The target is proteasome assembly chaperone 3 from a Thorarchaeota archaeon, or possibly one domain of it.

Target sequence: MESGEIQDFESETERARLKVRVMHLENGLLILISDSERFRLGLSAVAVPGGSGRPEPSSTGFLSVGEEAVQVRILAETVAKRTGQMCMVVVAVKELSRAFLMDITRTLREHVPK

Starting minibinder: SIIARMAELGLELFDGPEKDPEKLSELQRLIRQASAEDRDFIAFILEEFVDAVGEESLSEYKREFVEAIREALAEAAEEDQ

Co-folded model of the target and the binder:
Amino acid sequence: MESGEIQDFESETERARLKVRVMHLENGLLILISDSERFRLGLSAVAVPGGSGRPEPSSTGFLSVGEEAVQVRILAETVAKRTGQMCMVVVAVKELSRAFLMDITRTLREHVPK
Amino acid sequence: SIIARMAELGLELFDGPEKDPEKLSELQRLIRQASAEDRDFIAFILEEFVDAVGEESLSEYKREFVEAIREALAEAAEEDQ
């Protein structure tokens, strides 16, 4: 794992240039994702890395409905599972689509390794 | 929507505390009814979760679940042909 508390990067995808900030907190990750020059609040979700043996869900989303809510939860779930850390993602993009989510997922896999 | 329901069932089953054959059957049925686009997205999610955990680190239950969903996706794709 790369040292430092904050990792900033940009990634050119088929749908947009992404600006990403990964913040390594004491108890997990906070990941900001923007398709613009500045970070913004947006669709968000928090996830824990695996089943606890309890019936409660491993993730929950904020201010989201429908397919976008599920997409953001899936993103958080994926990162939490990969890193073994609790993870919150904040996705501030103009239009979140399945293709765009897949681009974001691949980008995070490349820059936030196991 | 149908994709949201499929994803919710997948999350509940993958990380759930116990086997749930009724939810698994519902997910398999929804996969058979799903469009190719929806199935591709579900397949993407499934394989990202497998990669994130590591195939060798999957519990017996998770391996069985993953294989059941892989089979359902493959069968649905064959029916489209």
């Amino acid at each position: 794992m790369e040292s430092g508390e904050i990792q900033d990067f940009e990634s050119e995808t088929e749908r947009a240039r992404l600006k990403v900030r990964v913040m390594h907190l004491e108890n997990g990750l906070l990941i900001l994702i923007s398709d613009s020059e500045r970070f913004r609040l947006g669709l968000s979700a928090v996830a824990v890395p695996g089943g606890s043996g309890r019936p409660e869900p491993s993730s929950t989303g904020f201010l989201s409905v429908g397919e976008e809510a599920v997409q953001v939860r899936i993103l958080a779930e994926t990162v939490a599972k990969r890193t073994g850390q609790m993870c919150m993602v904040v996705v501030a993009v103009k239009e979140l689509s399945r293709a765009f989510l897949m681009d974001i997922t691949r980008t995070l896999r490349e820059h936030v390794p196991k | 929507s149908i994709i949201a329901r499929m994803a919710e069932l997948g999350l509940e089953l993958f990380d759930g505390p116990e086997k749930d054959p009724e939810k698994l059957s519902e997910l398999q049925r929804l996969i058979r009814q799903a469009s190719a686009e929806d199935r591709d997205f579900i397949a993407f999610i499934l394989e990202e979760f497998v990669d994130a955990v590591g195939e060798e680190s999957l519990s017996e239950y998770k391996r069985e679940f993953v294989e059941a969903i892989r089979e359902a996706l493959a069968e649905a794709a064959e029916e489209d042909q």

All structures here are computed, and every verdict on binding is predicted from a modeled interface, not measured.

## Design 1: position 45

The substitution p.Ile45Val, in binder helix 3, scores level with the starting design, which remains the incumbent. Valine is one carbon smaller than isoleucine but still rests against target Ile74. Nearby, binder Phe41 shifts from target Gln71 to Ile74, while binder Phe49 loses touch with Ile74. The hydrophobic cluster appears to absorb the small loss of volume by rearranging.

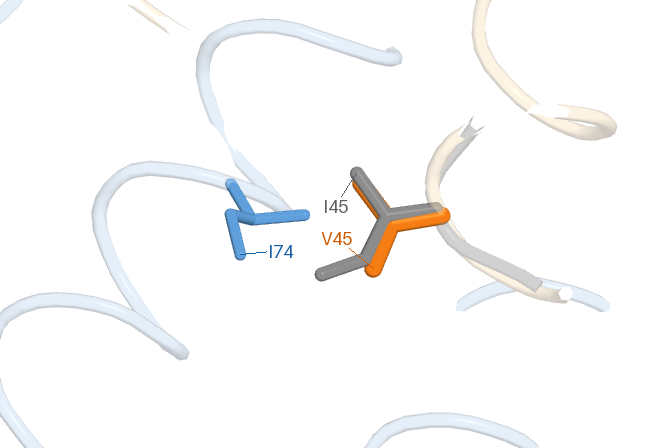
The p.Ile45Val site beside target Ile74, with the old side chain in gray, the new one in orange and the target in blue. Only one of the repeated predictions is pictured each time, with dashes for its possible hydrogen bonds; the text counts only contacts that most of the models share.

## Design 2: position 52

With p.Ala52Gln, near the end of helix 3, the design scores far below the incumbent. Alanine fits against target Lys81 and Arg82, and glutamine reaches Thr78 as well. However, binder Glu48 and Asp51 both lose their salt bridges to target Arg82. Asp51 pairs with target Arg109 instead and gives up its backbone hydrogen bond to target Lys114. The larger side chain probably disturbs a charged network worth more than the added packing.

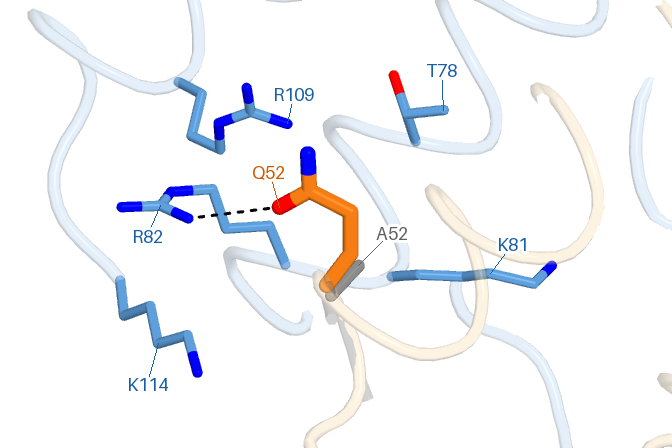
The p.Ala52Gln site with target Thr78, Lys81, Arg82, Arg109 and Lys114.

## Design 3: position 37

Predicted binding is essentially unchanged by p.Glu37Asp in helix 3, and the incumbent stays. Glutamate only grazes target Arg98, whereas aspartate, shorter but equally charged, makes a backbone hydrogen bond to it. An extra contact in a model need not bring an advantage.

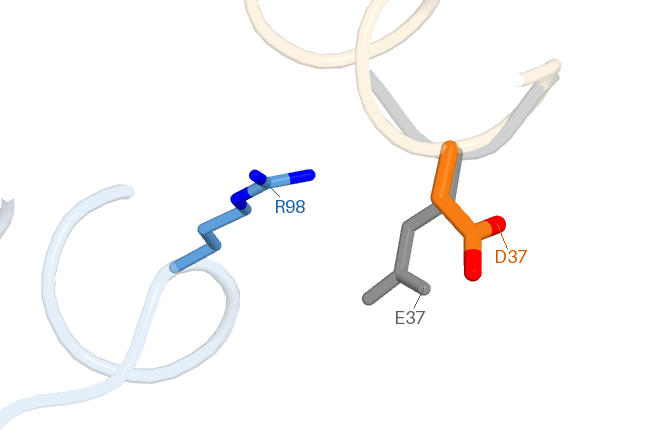
The p.Glu37Asp substitution beside target Arg98.

## Design 4: position 41

Also in helix 3, p.Phe41Met is predicted to impair binding. The phenylalanine lies against target Gln71, Arg98 and Leu101; methionine keeps the latter two but lets go of Gln71. A new salt bridge from binder Asp51 to target Arg109 does not make up the difference. Although both side chains are hydrophobic, a broad, rigid ring seems to fill this site better than a flexible chain.

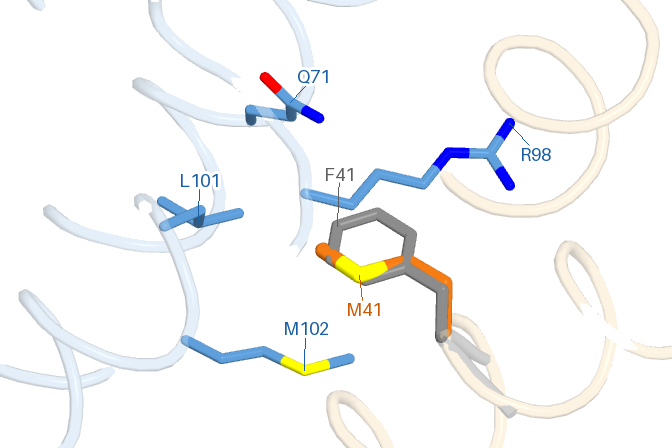
The p.Phe41Met site among target Gln71, Arg98, Leu101 and Met102.

## Design 5: positions 48 and 54

The pair p.Glu48Arg/p.Gly54Ser scores far below the incumbent. In helix 3, binder Glu48 forms salt bridges with target Arg82 and Arg109 and leans on Thr105. The variant binds in a different modeled pose, its new arginine meeting target Ile74 and pairing with Glu77. Binder position 54, in the following loop, loses its faint contact with target Lys114. Repulsion between arginines is a plausible cause, although the two substitutions are not separated.

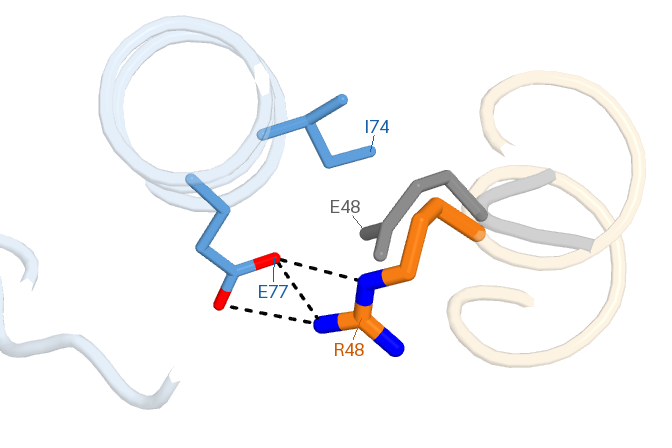
The p.Glu48Arg site with target Ile74 and Glu77, the old binder superimposed on the new pose.

## Design 6: positions 8 and 41

Together, p.Glu8Asp/p.Phe41Ser are predicted to impair binding severely. In helix 1, binder Asp8 preserves the salt bridge to target Arg73. Binder Ser41, however, merely brushes target Arg98, where the ring had covered Gln71, Arg98 and Leu101. Elsewhere, binder Ser1 gains a hydrogen bond to target Glu67, and binder Val53 leaves target Lys81. Loss of the ring is the likelier cause, consistent with design 4, but Asp8 may contribute.

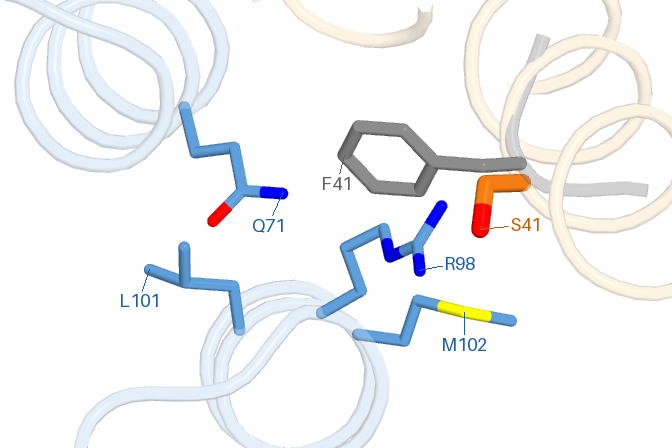
The p.Phe41Ser site with target Gln71, Arg98, Leu101 and Met102.

## Design 7: positions 3 and 44

The design bearing p.Ile3Pro/p.Phe44Arg falls far below the incumbent. Beforehand, binder Ile3 in helix 1 touches target Glu67 and Arg98, and binder Phe44 in helix 3 covers target Met102 and Thr105. The variant cannot be placed reliably on the target, so its contacts are unknown. Proline may disturb the start of the helix, and arginine puts a charge on a largely nonpolar patch; either could be responsible.

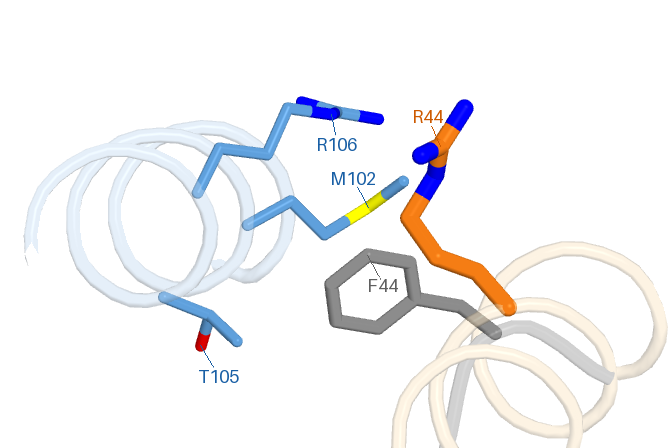
The p.Phe44Arg site, superimposed on the earlier pose, with target Met102, Thr105 and Arg106.

## Design 8: positions 3 and 4

At the start of helix 1, p.Ile3Val/p.Ala4Val is predicted to improve binding, and this design becomes the incumbent. Binder Val3 keeps target Arg98 but releases Glu67. Binder Val4 settles against target Gly66 and Glu67, where alanine had only skimmed Val70. The gain comes even though binder Glu8 loses its salt bridge to target Arg73 and binder Leu11 loosens from target Ile74 and Glu77. Added nonpolar bulk at position 4 may explain it, but the credit belongs to the pair.

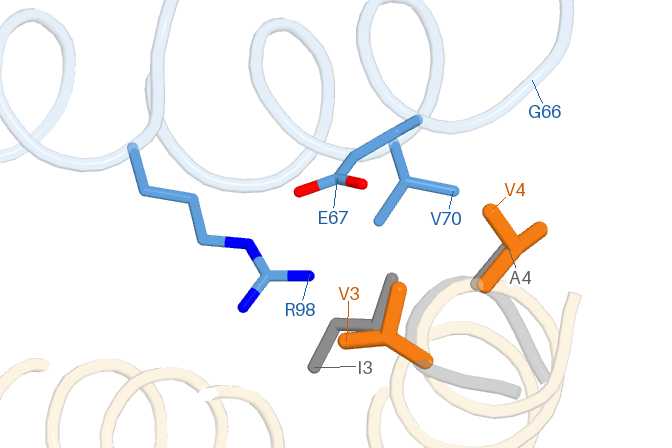
The p.Ile3Val/p.Ala4Val pair with target Gly66, Glu67, Val70 and Arg98.

## Design 9: positions 14 and 44

For p.Phe14Gly/p.Phe44Asn, the prediction is a large loss of binding. In the incumbent, Phe14 of helix 1 lies along target Lys81, and binder Phe44 covers target Met102 and Thr105. No trustworthy arrangement of the complex emerges for the variant. Removing both rings strips away much nonpolar surface, and glycine may also destabilize the helix, but the share of each is unknown.

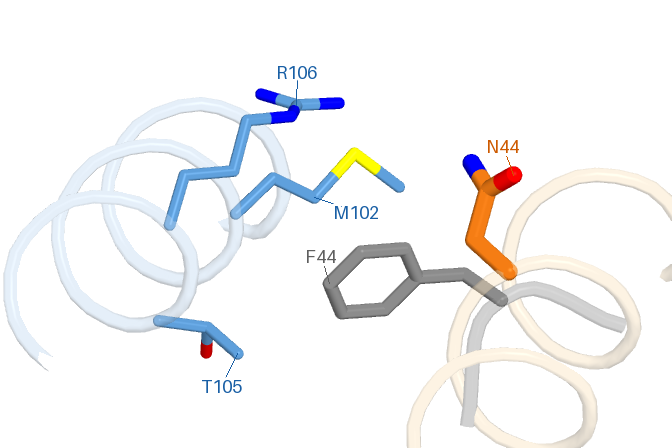
The p.Phe44Asn site, overlaid on the earlier pose, with target Met102, Thr105 and Arg106.

## Design 10: position 11

The helix 1 substitution p.Leu11Met scores above the incumbent and is carried forward with Val3 and Val4. Leucine makes only glancing contact with target Arg73, Ile74 and Glu77, whereas methionine lies against Arg73 and Glu77. Binder Val4 also gains contact with target Val70. The longer, unbranched side chain probably reaches the carbon stems of the two charged residues, which offer packing surface despite their polar tips.

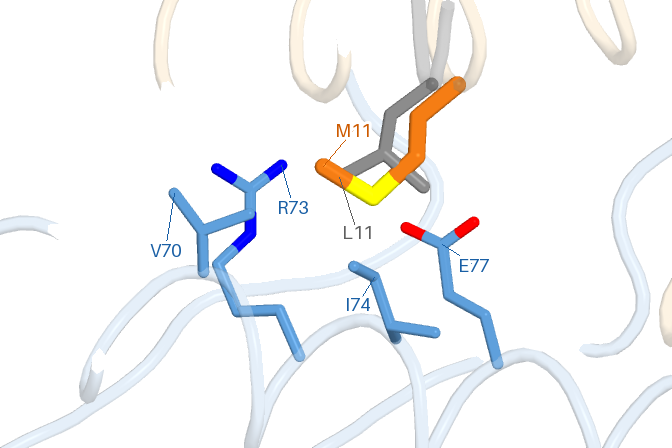
The p.Leu11Met site with target Val70, Arg73, Ile74 and Glu77.

## Design 11: positions 15 and 39

Combining p.Asp15Lys/p.Arg39Val puts the design far below the new incumbent. Binder Asp15, in helix 1, touches target Gly50, hydrogen-bonds to Ser58 and forms a salt bridge with Lys81, though it sits near the like-charged Glu77. Lysine instead pairs with target Glu77, touches Glu56 and hydrogen-bonds to the Pro57 backbone. Binder Met11 loses target Glu77, and binder Phe14 and Phe49 lose target Lys81. Position 39, in helix 3, makes no lasting target contact in either form, so suspicion falls on the charge reversal.

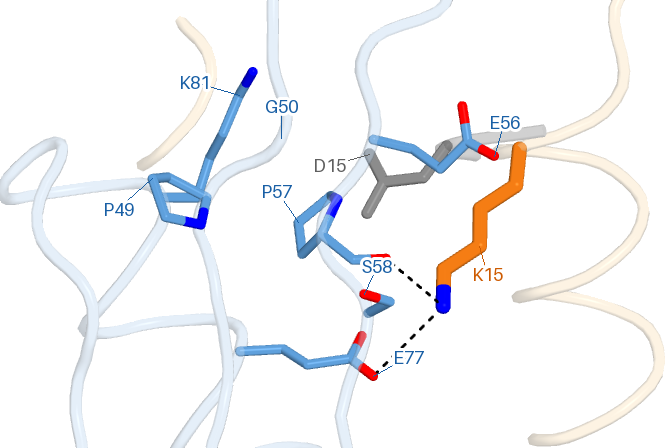
The p.Asp15Lys site with target residues including Gly50, Glu56, Pro57, Ser58, Glu77 and Lys81.

## Design 12: position 61

In helix 4, p.Tyr61Asn scores on a par with the incumbent and is not retained. Neither side chain engages the target consistently, which probably explains why this ring is dispensable. Binder Val4 gains contact with target Gly66, and binder Asp15 a hydrogen bond to the target Gly51 backbone, without evident benefit.

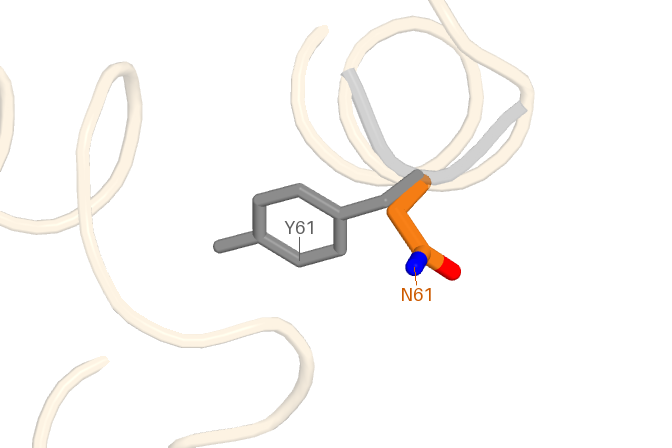
The p.Tyr61Asn site, with no target residue near enough to draw.

## Design 13: position 71

The substitution p.Glu71Lys makes no appreciable difference to predicted binding, and the incumbent stands. This helix 4 position has no persistent contact with the target before or after. Reversing a charge appears tolerable here, away from the interface.

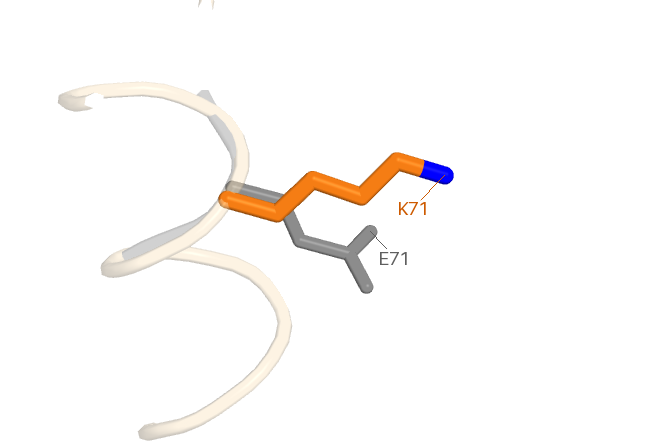
The p.Glu71Lys site, too distant for any target residue to appear.

## Design 14: position 15

On its own, p.Asp15Lys is predicted to impair binding greatly. Lysine again pairs with target Glu77 and touches Glu56, abandoning the aspartate's contacts with Gly50, Ser58 and Lys81. Binder Met11 again parts from target Glu77, and binder Phe14 from target Lys81. This substitution therefore suffices for a large loss without p.Arg39Val. Turning an apparent repulsion into a salt bridge seems a poor trade when it dismantles the surrounding contacts.

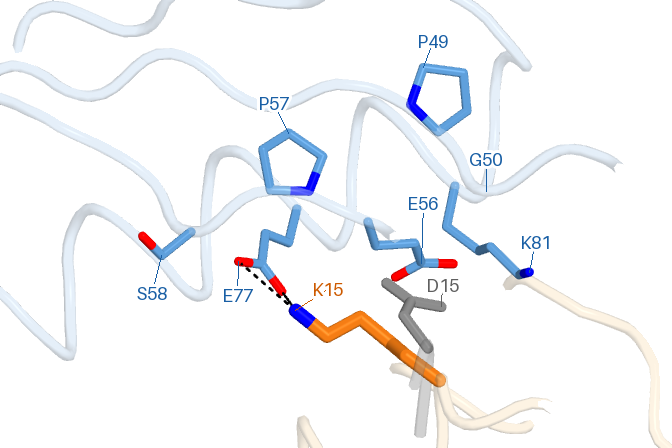
The p.Asp15Lys substitution amid target residues including Gly50, Glu56, Ser58, Glu77 and Lys81.

## Design 15: position 37

Applied to the current incumbent, p.Glu37Asp scores about the same and is not adopted. This time the glutamate already makes the backbone hydrogen bond to target Arg98, and aspartate preserves it. As in design 3, the length of this acidic side chain seems to matter little.

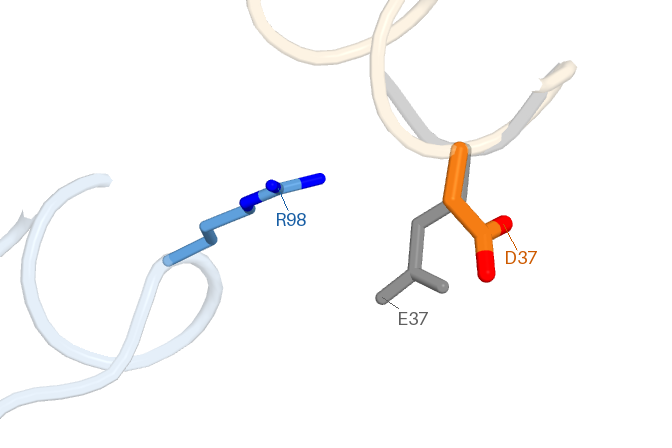
The p.Glu37Asp site next to target Arg98.

## Design 16: position 62

With p.Lys62Gln in helix 4, predicted binding holds steady, and the incumbent is kept. Lysine scarcely reaches target Gly51, and glutamine has no stable target contact, while binder Asp15 gains a hydrogen bond to the Gly51 backbone. The positive charge at this fringe position appears to contribute little.

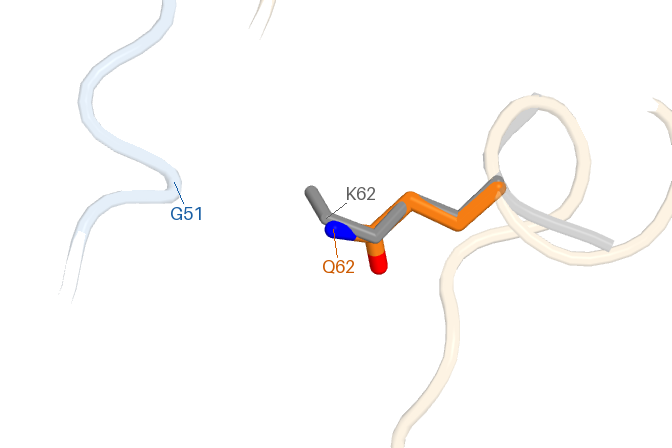
The p.Lys62Gln site near target Gly51.

## Design 17: positions 15 and 45

The combination p.Asp15Lys/p.Ile45Val scores far below the incumbent. Binder Val45 maintains the contact with target Ile74. Binder Lys15 lies against target Glu77 and pairs with it, giving up Gly50, Ser58 and Lys81, and binder Phe14 and Phe49 both come away from target Lys81. Since the valine was neutral in design 1 and the lysine damaging alone, the lysine probably accounts for the loss.

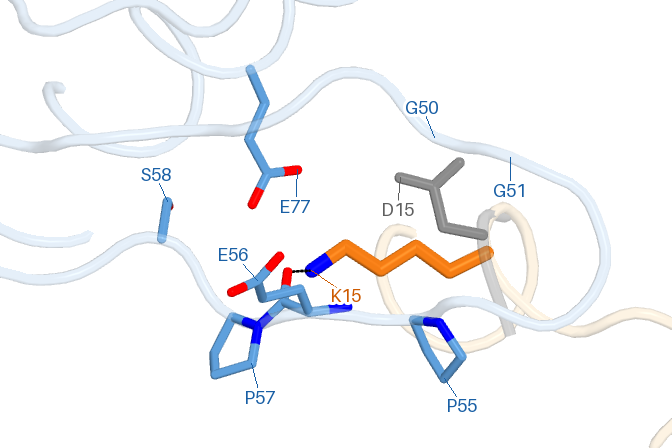
The p.Asp15Lys site with target residues including Gly50, Glu56, Ser58 and Glu77.

## Design 18: positions 15 and 43

For p.Asp15Lys/p.Ala43Thr, binding is predicted to be strongly impaired. Position 43, in helix 3, has no sustained target contact as either residue. Binder Lys15 trades the aspartate's partners for target Glu77 and now approaches the positive Arg73. Binder Phe14 moves from target Lys81 to Glu56, which also pairs with binder Lys62. Binder Val4 and Met11 lose target Val70 and Glu77, respectively. Every Lys15 design thus separates Phe14 from Lys81, suggesting that Asp15 helps to organize this packing.

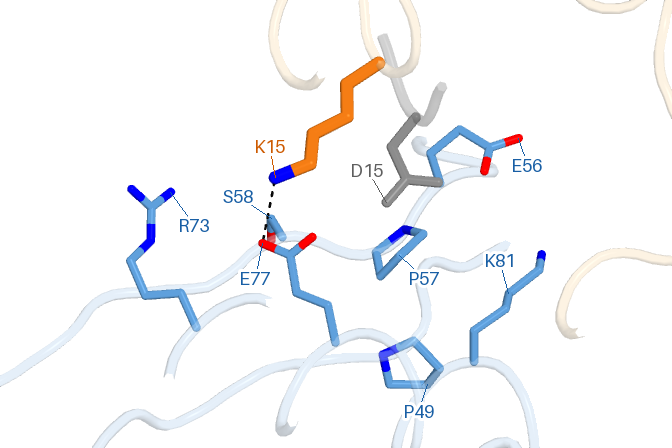
The p.Asp15Lys site with target residues including Glu56, Ser58, Arg73, Glu77 and Lys81.

## What the predictions favor

The best design overall is design 10, which carries p.Ile3Val/p.Ala4Val/p.Leu11Met. It scores far above the starting binder, and its interface is modeled with confidence.

Final sequence: SIVVRMAELGMELFDGPEKDPEKLSELQRLIRQASAEDRDFIAFILEEFVDAVGEESLSEYKREFVEAIREALAEAAEEDQ

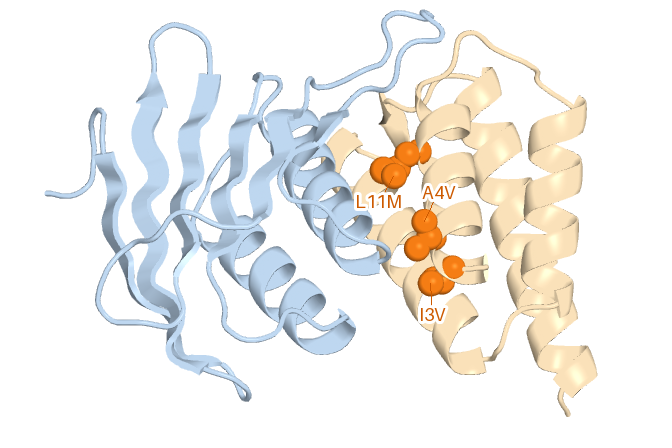
The final complex, with the target in pale blue, the binder in pale orange and the side chains of p.Ile3Val/p.Ala4Val/p.Leu11Met as orange spheres.

Binder helices 1 and 3 carry the interface. On helix 1, the predictions favor valines together at positions 3 and 4, against target Glu67, Val70 and Arg98, and methionine at 11, reaching target Arg73 and Glu77. They strongly prefer aspartate to lysine at 15, where it engages target Ser58 and Lys81 despite the nearby Glu77.

On helix 3, they favor phenylalanine over methionine at 41, against target Gln71, Arg98 and Leu101, and the small alanine over glutamine at 52. Either isoleucine or valine serves at 45, against target Ile74. Binder Phe14, Phe44 and Glu48 are best kept, although the evidence comes only from paired substitutions. The modeled contacts alone also support binder Asp38 and Asp51 opposite target arginines, and binder Phe49 beside target Lys81.

The substitutions tried at 37, 61, 62 and 71 offer no predicted gain. The changes to avoid are removing interface rings, crowding position 52, and placing positive charge where a binder acid meets target Lys81, Arg82 or Arg109.